The target is a NusA N-terminal domain-containing protein from the Terrabacteria group, and the sequence here may be just one domain of it. The binding site is a mostly helical surface, where hydrophobic side chains lie among a few charged ones.

Target sequence: MDIDLSILRMLGREKEIKFEVLVEAIEQALLNAYLKTPGAYDQARAVVDRKTGHVVVWATEFDNDDNAIGEFEDT

The binder is a nanobody of 120 residues, starting from: QVQLQESGGGLVQAGGSLRLSCAASGRISRELISAWFRQTPGKEREFVAAIIPTAGKILYADSVKGRLTISRGNAKNTVSLQMNVLKPDDTAVYYCAALLLEPFNVGSYWGQGTQVTVSS

Co-folded model of the target and the binder:
């Protein structure tokens, strides 16, 4: 999915908050929403491409001994 | 599809007050950003106020601080702009804008606008 970041860019012109801080807040909100979905992985991060608004959620999978075996894109 | 609809605009004397509302219809999981912008003919849209819940921020343009207050409305998916001590320079079309988390999308939306006219 791609987010239209134009609102964030308009807000980022204000001296009180930077565009990067706005994007990071959105990434955290998306991660929180992801973690509430059925089947969500506990170790995950949401990334928003600053140019395109493209969203990726990266999840880490663990084996039975809590060892990380990889990071993959989850939808 | 989500739609935003502004209401509460009108004509008011300088020094007066208005309360604008923005109602979002459709399926919304979470509001990521809610904002008000305004525009006079021939100019770019100007930031007025925003709520950004995950940053824990409420922001105001310098020209409106202390006079305008953005808040969540009483109805679900409603944002309000309380406008006090209005000045002729506040005359504009006011637009609500939102970045919304939907079940399978993040959508950016603008309302159609509501006219606010402040007479001398």

Residues are numbered sequentially along each chain, with no antibody numbering scheme. All structures and outcomes here are computed predictions, and none has been measured in the lab.

At the outset, the nanobody's three binding loops (CDR1, CDR2 and CDR3) and part of its framework cover target residues including Ile3, Ile7, Leu11, Ile17, Leu22 and Ile26. Each candidate changes the running best and is compared with it.

## Candidate 1: K57R

The binder's Lys57, in CDR2, only grazes target Ile17. Swapping it for arginine is expected to make little difference, so the starting design remains the running best. Arg57 donates a hydrogen bond to the backbone of target Glu16, but such a bond may merely replace one with water.

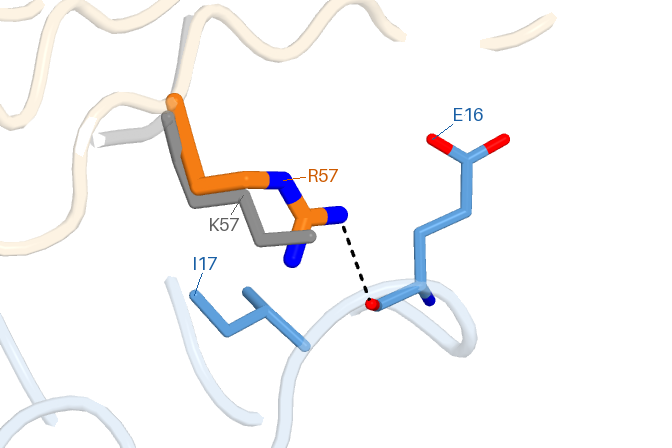
K57R beside target Glu16 and Ile17, with the old side chain in gray, the new one in orange and target residues in blue. Only one of the repeated predictions is pictured each time, with dashes for its possible hydrogen bonds; the text counts only contacts that most of the models share.

## Candidate 2: A55L

Also in CDR2, Ala55 makes faint contact with target Ala25. Leucine here is expected to help, and it joins the running best. Leu55 packs against Ala25, while the binder's Thr54 loosens its hold on that residue. The longer side chain probably covers hydrophobic surface that alanine cannot reach.

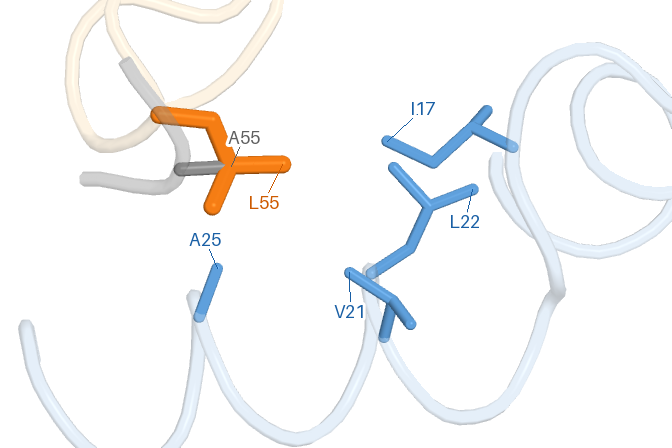
A55L with target Ile17, Val21, Leu22 and Ala25.

## Candidate 3: I52T

Ile52 of CDR2 lightly touches target Ile17 and Leu22. The change to threonine is expected to hurt badly and is dropped. Thr52 keeps only a faint contact with Leu22, and a new hydrogen bond from binder Ser108 to the backbone of target Asp4 does not compensate. The lost contact seems too small to explain this, but isoleucine may also support the loop, and a hydroxyl is a poor match for greasy neighbors.

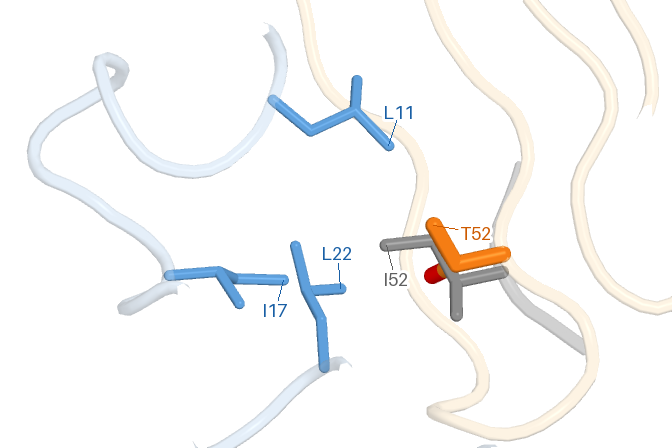
I52T with target Leu11, Ile17 and Leu22.

## Candidate 4: A98W

At the base of CDR3, Ala98 brushes target Ile7. Tryptophan is expected to hurt, so alanine stays. For all its size, Trp98 still only brushes Ile7. CDR3 contacts rearrange, and binder Ile33 and Ala50 lose their packing on target Leu8 and Leu11, respectively. The ring may be displacing its neighbors without adding useful surface.

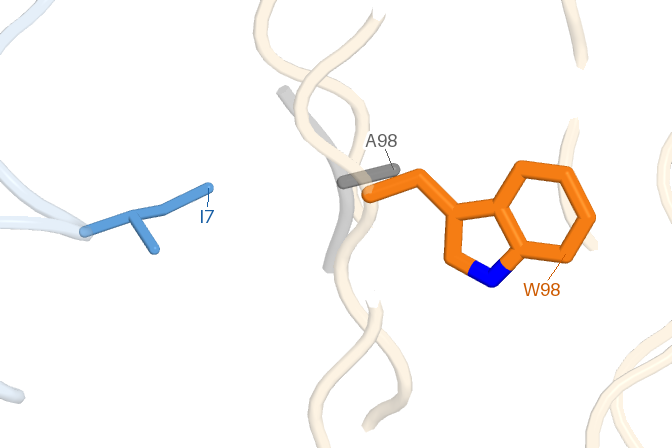
A98W with target Ile7.

## Candidate 5: P103G

Pro103, in CDR3, has no lasting contact with the target. Replacing it with glycine is expected to help, and this becomes the running best. Gly103 itself just grazes target Ala33, but the adjacent Phe104 now packs on target Met1, Leu30 and Ala33, although binder Arg45 and Val106 each give up some packing. Freed from proline's rigid ring, the loop can probably settle closer to the helix.

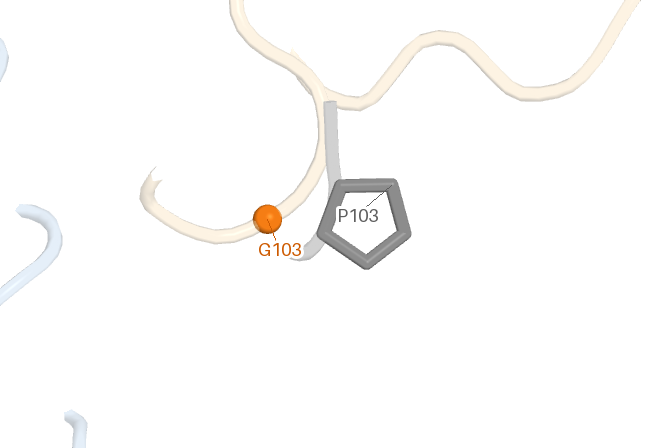
P103G, with no target residue close enough to be drawn.

## Candidate 6: S108R

Ser108 of CDR3 rests against target Asp4. With arginine there, the expected effect is roughly neutral, and the change is not kept. Arg108 forms a salt bridge with Asp4 and packs on target Ile7, but framework Trp110 loses its own contact with Ile7. The gain and loss may cancel.

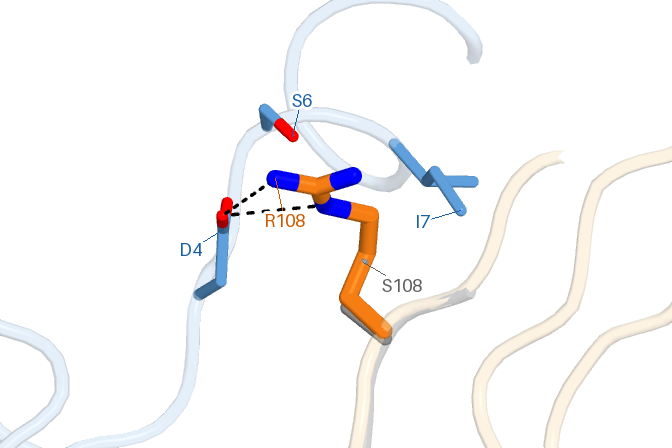
S108R with target Asp4, Ser6 and Ile7.

## Candidate 7: I33M, L59N, F104I and V106W

On the target, CDR1's Ile33 touches Leu8 and Leu11, and CDR2's Leu59 touches Glu16 and Ile17. In CDR3, Phe104 spans a target patch of Met1, Leu30, Ala33, Tyr34, Val55 and Val57, while Val106 meets Ile3 and Leu30.

Together these changes are expected to hurt severely, and none is kept. Met33 trades target Leu8 for Ile7, and Asn59 hydrogen-bonds to Glu16. Ile104 largely withdraws, while Trp106 spreads over target Met1, Ile3, Ile26, Leu30 and Val55. The tryptophan may crowd the loop, but no single change can be blamed.

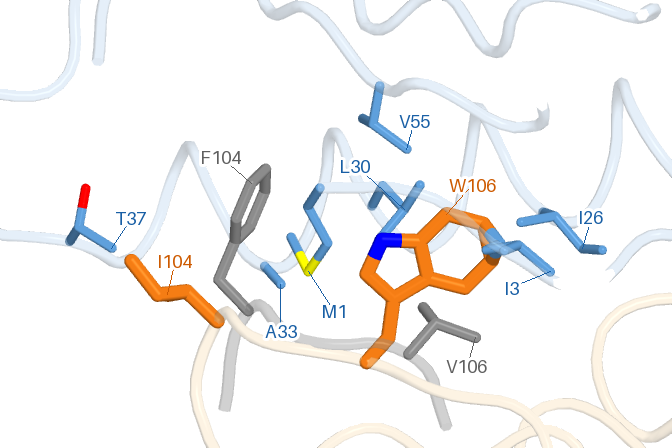
F104I and V106W with target Met1, Ile3, Ile26, Leu30, Ala33, Thr37 and Val55.

## Candidate 8: F104V

Here the binder's Phe104, with its broad contact around target Leu30 and Tyr34, is changed alone. Valine is expected to neither help nor hurt, and the running best stands. Val104 packs only on target Ala33, while binder Leu32, Phe37 and Arg45 gain contacts and Ile33 and Ala50 lose some. The aromatic ring appears dispensable, perhaps because packing is redistributed.

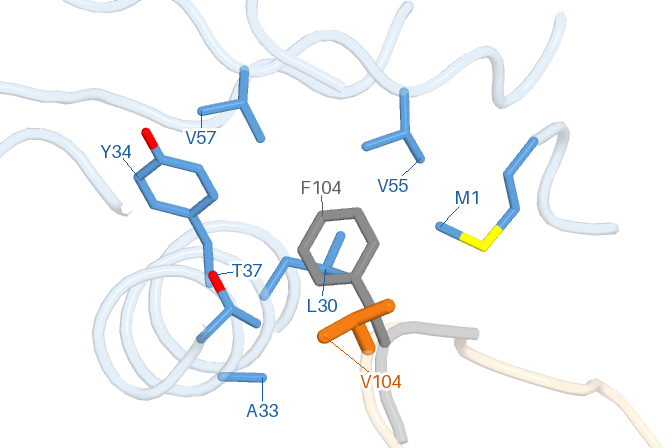
F104V with target Met1, Leu30, Ala33, Tyr34, Thr37, Val55 and Val57.

## Candidate 9: I52L, A98V, G103I and V106K

In the running best, Ile52 packs on target Leu22 and Val106 on target Ile3 and Leu30. Ala98 and Gly103 skim target Ile7 and Ala33, respectively. The combination is expected to hurt a great deal and is discarded.

Leu52 slackens against Leu22, Val98 still skims Ile7, Ile103 makes no stable contact, and Lys106 packs only on target Met1. A salt bridge appears between framework Glu44 and target Arg13. Placing a charge by a hydrophobic patch and giving up glycine's flexibility are both plausible costs, though neither is isolated.

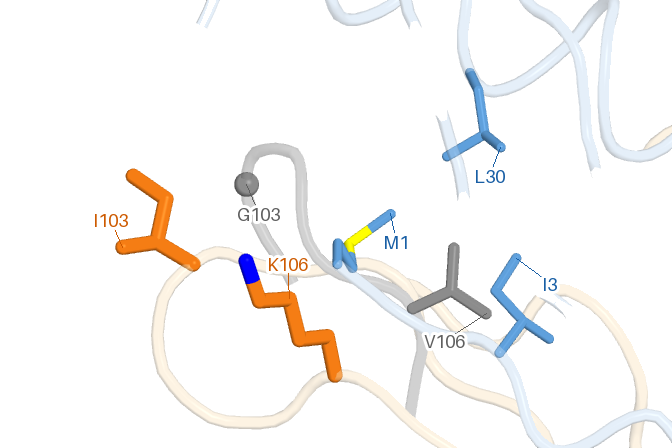
V106K and G103I with target Met1, Ile3 and Leu30.

## Candidate 10: L99I

Leu99 of CDR3 lies against target Ile26. Isoleucine is expected to leave things much as they are, so it is not adopted here. Ile99 reaches target Ile7 and Leu8 as well as Ile26, but binder Ile33 lets go of Leu8, and Ala50 of Leu11. Much the same hydrophobic surface seems to be shared out differently.

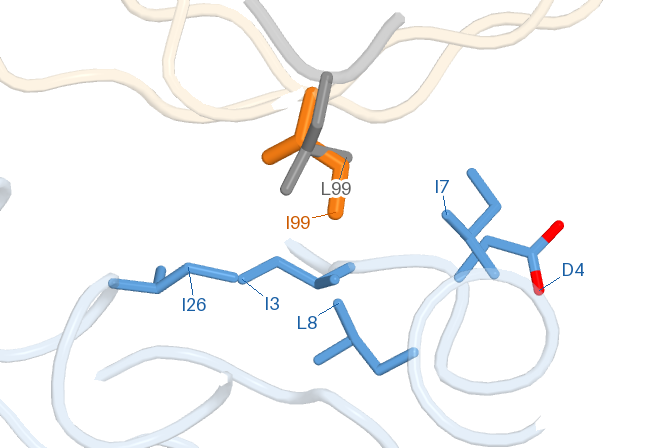
L99I with target Ile3, Asp4, Ile7, Leu8 and Ile26.

## Candidate 11: I33L, L59S, L101Y and N105F

Binder Ile33 sits on target Leu8 and Leu11, and Leu59 on target Glu16 and Ile17. In CDR3, Leu101 lightly touches target Ala29, Leu30 and Ala33, and Asn105 leans on target Met1. This set is expected to hurt and is left behind.

Tyr101 packs on Leu30 and Ala33, and Phe105 stays on Met1. However, Leu33 loses Leu8, Ser59 hardly reaches its partners, and binder Leu32 and Leu99 both release target Ile26. Thinner coverage in the middle of the site may outweigh the aromatic packing at its edge.

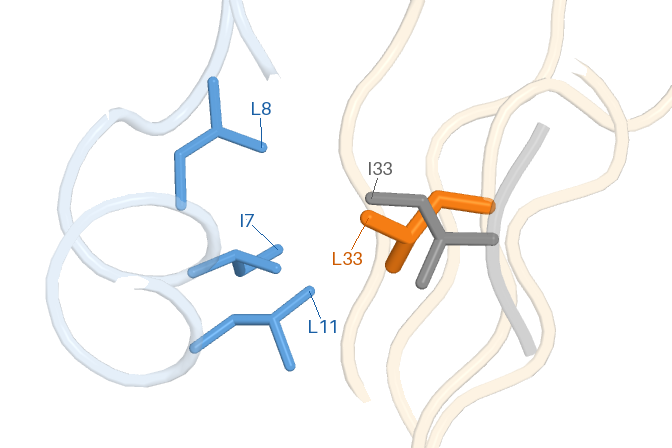
I33L with target Ile7, Leu8 and Leu11.

## Candidate 12: L59H

The binder's Leu59 contacts target Glu16 and Ile17, where acidic and hydrophobic surfaces meet. No real change is expected from histidine, and leucine stays. His59 keeps both contacts and adds target Glu14, while framework Lys65 loses its salt bridge with Glu16. This mixed surface seems to accept a polar ring about as readily as leucine.

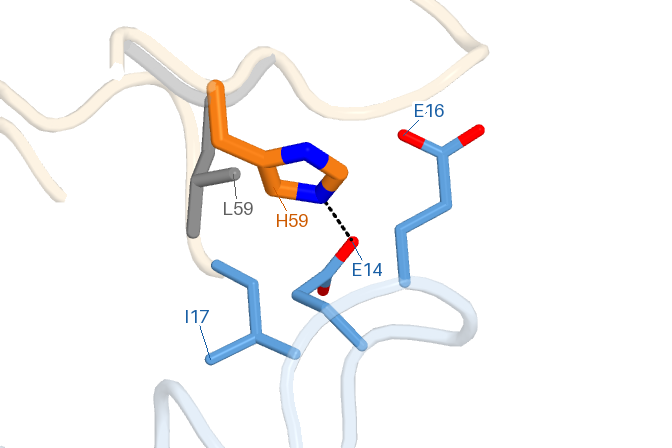
L59H with target Glu14, Glu16 and Ile17.

## Candidate 13: A98S, L101N, S108I and Y109F

These changes all fall in CDR3. Ala98 and Tyr109 graze target Ile7, Leu101 grazes target Ala29, Leu30 and Ala33, and Ser108 rests on target Asp4. The set is expected to hurt heavily, so the running best is unchanged.

Ile108 packs on Asp4 and Ile7, but Ser98 and Phe109 make no stable contact, and Asn101 loses Ala33. Binder Phe104 also comes off target Met1 and Leu30. The loop may be seated less well, though the cause cannot be assigned to one change.

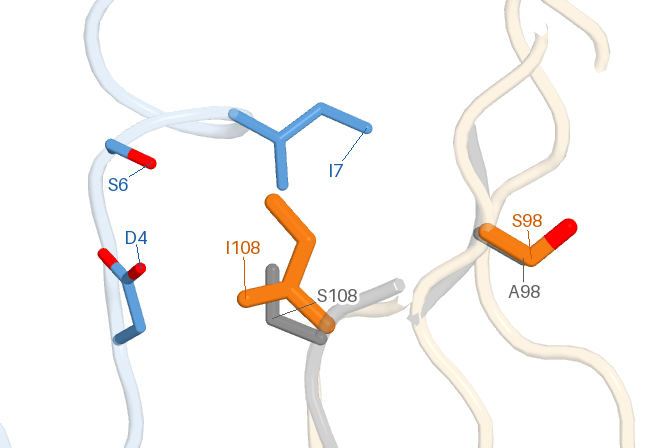
S108I and A98S with target Asp4, Ser6 and Ile7.

## Candidate 14: L55W, F104L, V106Y and S108G

Binder Leu55 covers target Val21 and Ala25. In CDR3, Phe104 covers the patch around target Leu30 and Tyr34, Val106 touches target Ile3 and Leu30, and Ser108 touches target Asp4. Changing them together is expected to hurt substantially, and nothing carries forward.

Trp55 adds target Leu22, and Tyr106 reaches target Ile3, Ile26, Val48 and Val55. Leu104 sits on target Ala33, Tyr34 and Thr37, while Gly108 loosens from Asp4. Binder Ile33, Ala50 and Leu59 all lose contacts, so the large rings may be shifting the whole nanobody.

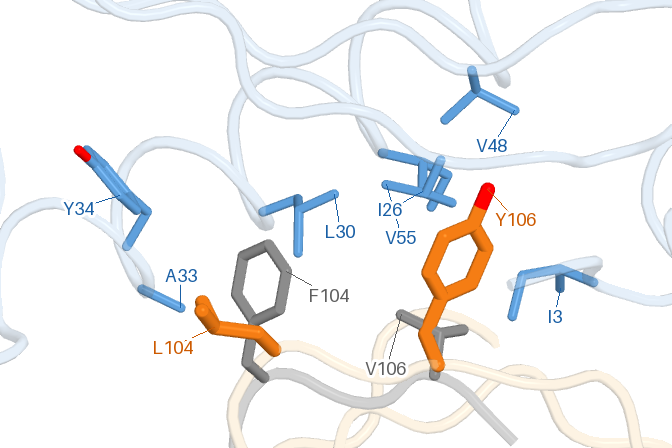
F104L and V106Y with target Ile3, Ile26, Leu30, Ala33, Tyr34, Val48 and Val55.

## Candidate 15: S34Q, T54V, L99I and F104V

CDR1's Ser34 has no stable target contact, and CDR2's Thr54 skims target Ala25 and Ala29. Leu99 rests on target Ile26, and Phe104 on the patch around target Leu30. This combination is expected to help, and the whole set enters the running best.

Gln34 still makes no stable contact. Val54 packs on Ala25, Ile99 extends to target Ile7 and Leu8, and Val104 keeps only target Ala33. Replacing threonine's hydroxyl with a methyl plausibly suits the nonpolar Ala25. L99I and F104V were each neutral alone, so the gain could come from T54V, S34Q or the changes acting together.

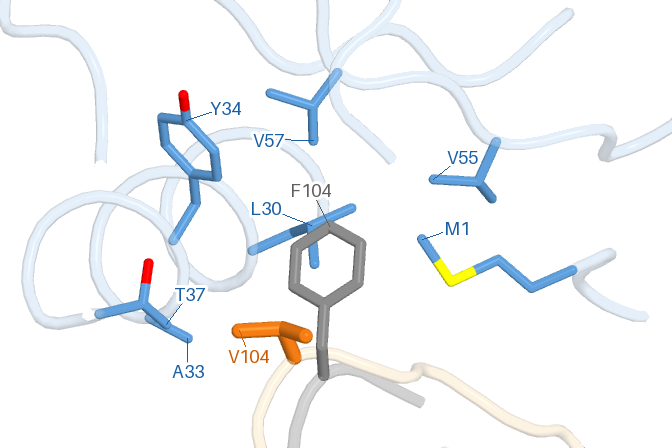
F104V with target Met1, Leu30, Ala33, Tyr34, Thr37, Val55 and Val57.

## Candidate 16: E31L

Glu31, in CDR1, makes no consistent contact with the target. Leucine is expected to have little effect and is not retained. Leu31 does not engage the target either, although binder Leu101 now packs on target Leu30. Added hydrophobicity probably offers little where there is nothing to cover.

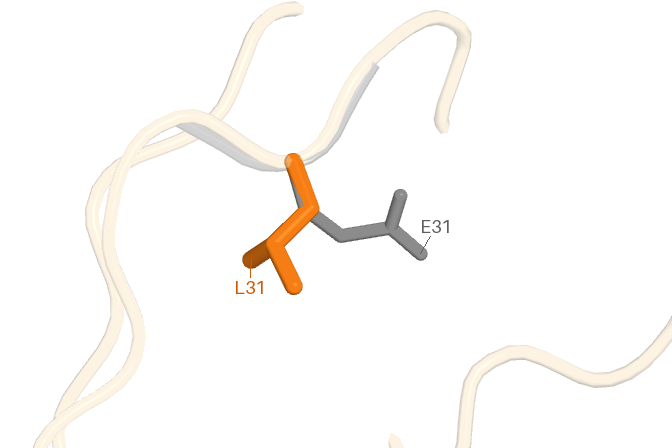
E31L, with no target residue near enough to be drawn.

## Candidate 17: L101V

The binder's Leu101 lies loosely over target Ala29, Leu30 and Ala33. Shortening it to valine is expected to hurt, so leucine remains. Val101 grazes only Ala33, and binder Val104 loses its packing there, even as Val106 regains Leu30. Leucine's shape may help position the loop along this helix despite its light contacts.

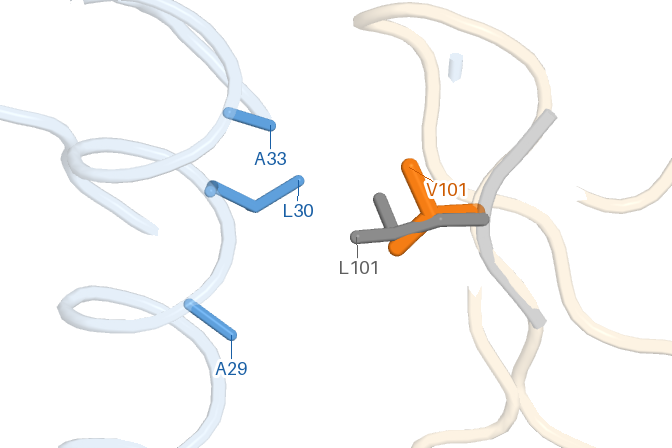
L101V with target Ala29, Leu30 and Ala33.

## Candidate 18: R30S, V54W, L101V and N105T

CDR1's Arg30 brushes target Ala29, and Val54 packs on target Ala25. Leu101 skims target Ala29, Leu30 and Ala33, while Asn105 just reaches target Met1. These changes are expected to hurt sharply and are dropped.

Ser30 loses contact, Val101 grazes only Ala33, and Thr105 packs on Met1. Trp54 covers target Leu22 and Ala25, while binder Ile52 loses Leu22 and Leu55 loses Val21 and Ala25. The ring may be displacing its CDR2 neighbors, adding to the cost that L101V shows alone.

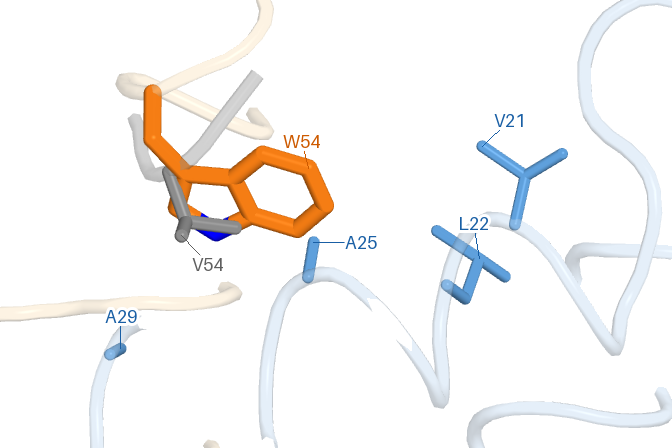
V54W with target Val21, Leu22, Ala25 and Ala29.

## What the target wants

The best design overall is candidate 15: QVQLQESGGGLVQAGGSLRLSCAASGRISRELIQAWFRQTPGKEREFVAAIIPVLGKILYADSVKGRLTISRGNAKNTVSLQMNVLKPDDTAVYYCAAILLEGVNVGSYWGQGTQVTVSS

It carries S34Q, T54V, A55L, L99I, P103G and F104V. It is predicted to bind far better than the starting design, and its interface is modelled with confidence.

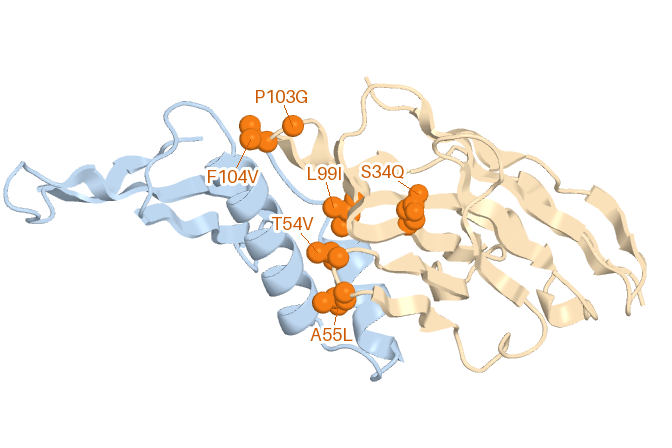
The final complex, with the target in pale blue, the binder in pale orange and side chains that differ from the start as orange spheres.

The predictions favor medium-sized aliphatic side chains across the site. In CDR2, Ile52, Val54, Leu55 and Leu59 cover target Ile17, Val21, Leu22 and Ala25, with the clearest evidence for isoleucine at 52 and leucine at 55. Binder Leu32, Ile33 and Ile99 cover target Leu8, Leu11 and Ile26. Framework Phe37, Phe47 and Trp110 supply aromatic packing on target Ile7, Met10 and Leu11.

In CDR3, the predictions favor alanine at 98, leucine at 101 and a flexible glycine at 103, with Val106 against target Met1, Ile3 and Val55. There is some latitude elsewhere: 104 accepts phenylalanine or valine, 99 leucine or isoleucine, and 59 leucine or histidine. New polar bonds from binder positions 57 and 108 bring no predicted gain.

The predictions argue against threonine at 52, tryptophan at 98 and valine at 101. Large rings at 54, 55 or 106 and lysine at 106 also look risky, though they appear only alongside other changes. On this surface, a side chain that adds contacts is favored only if the binder as a whole still fits well.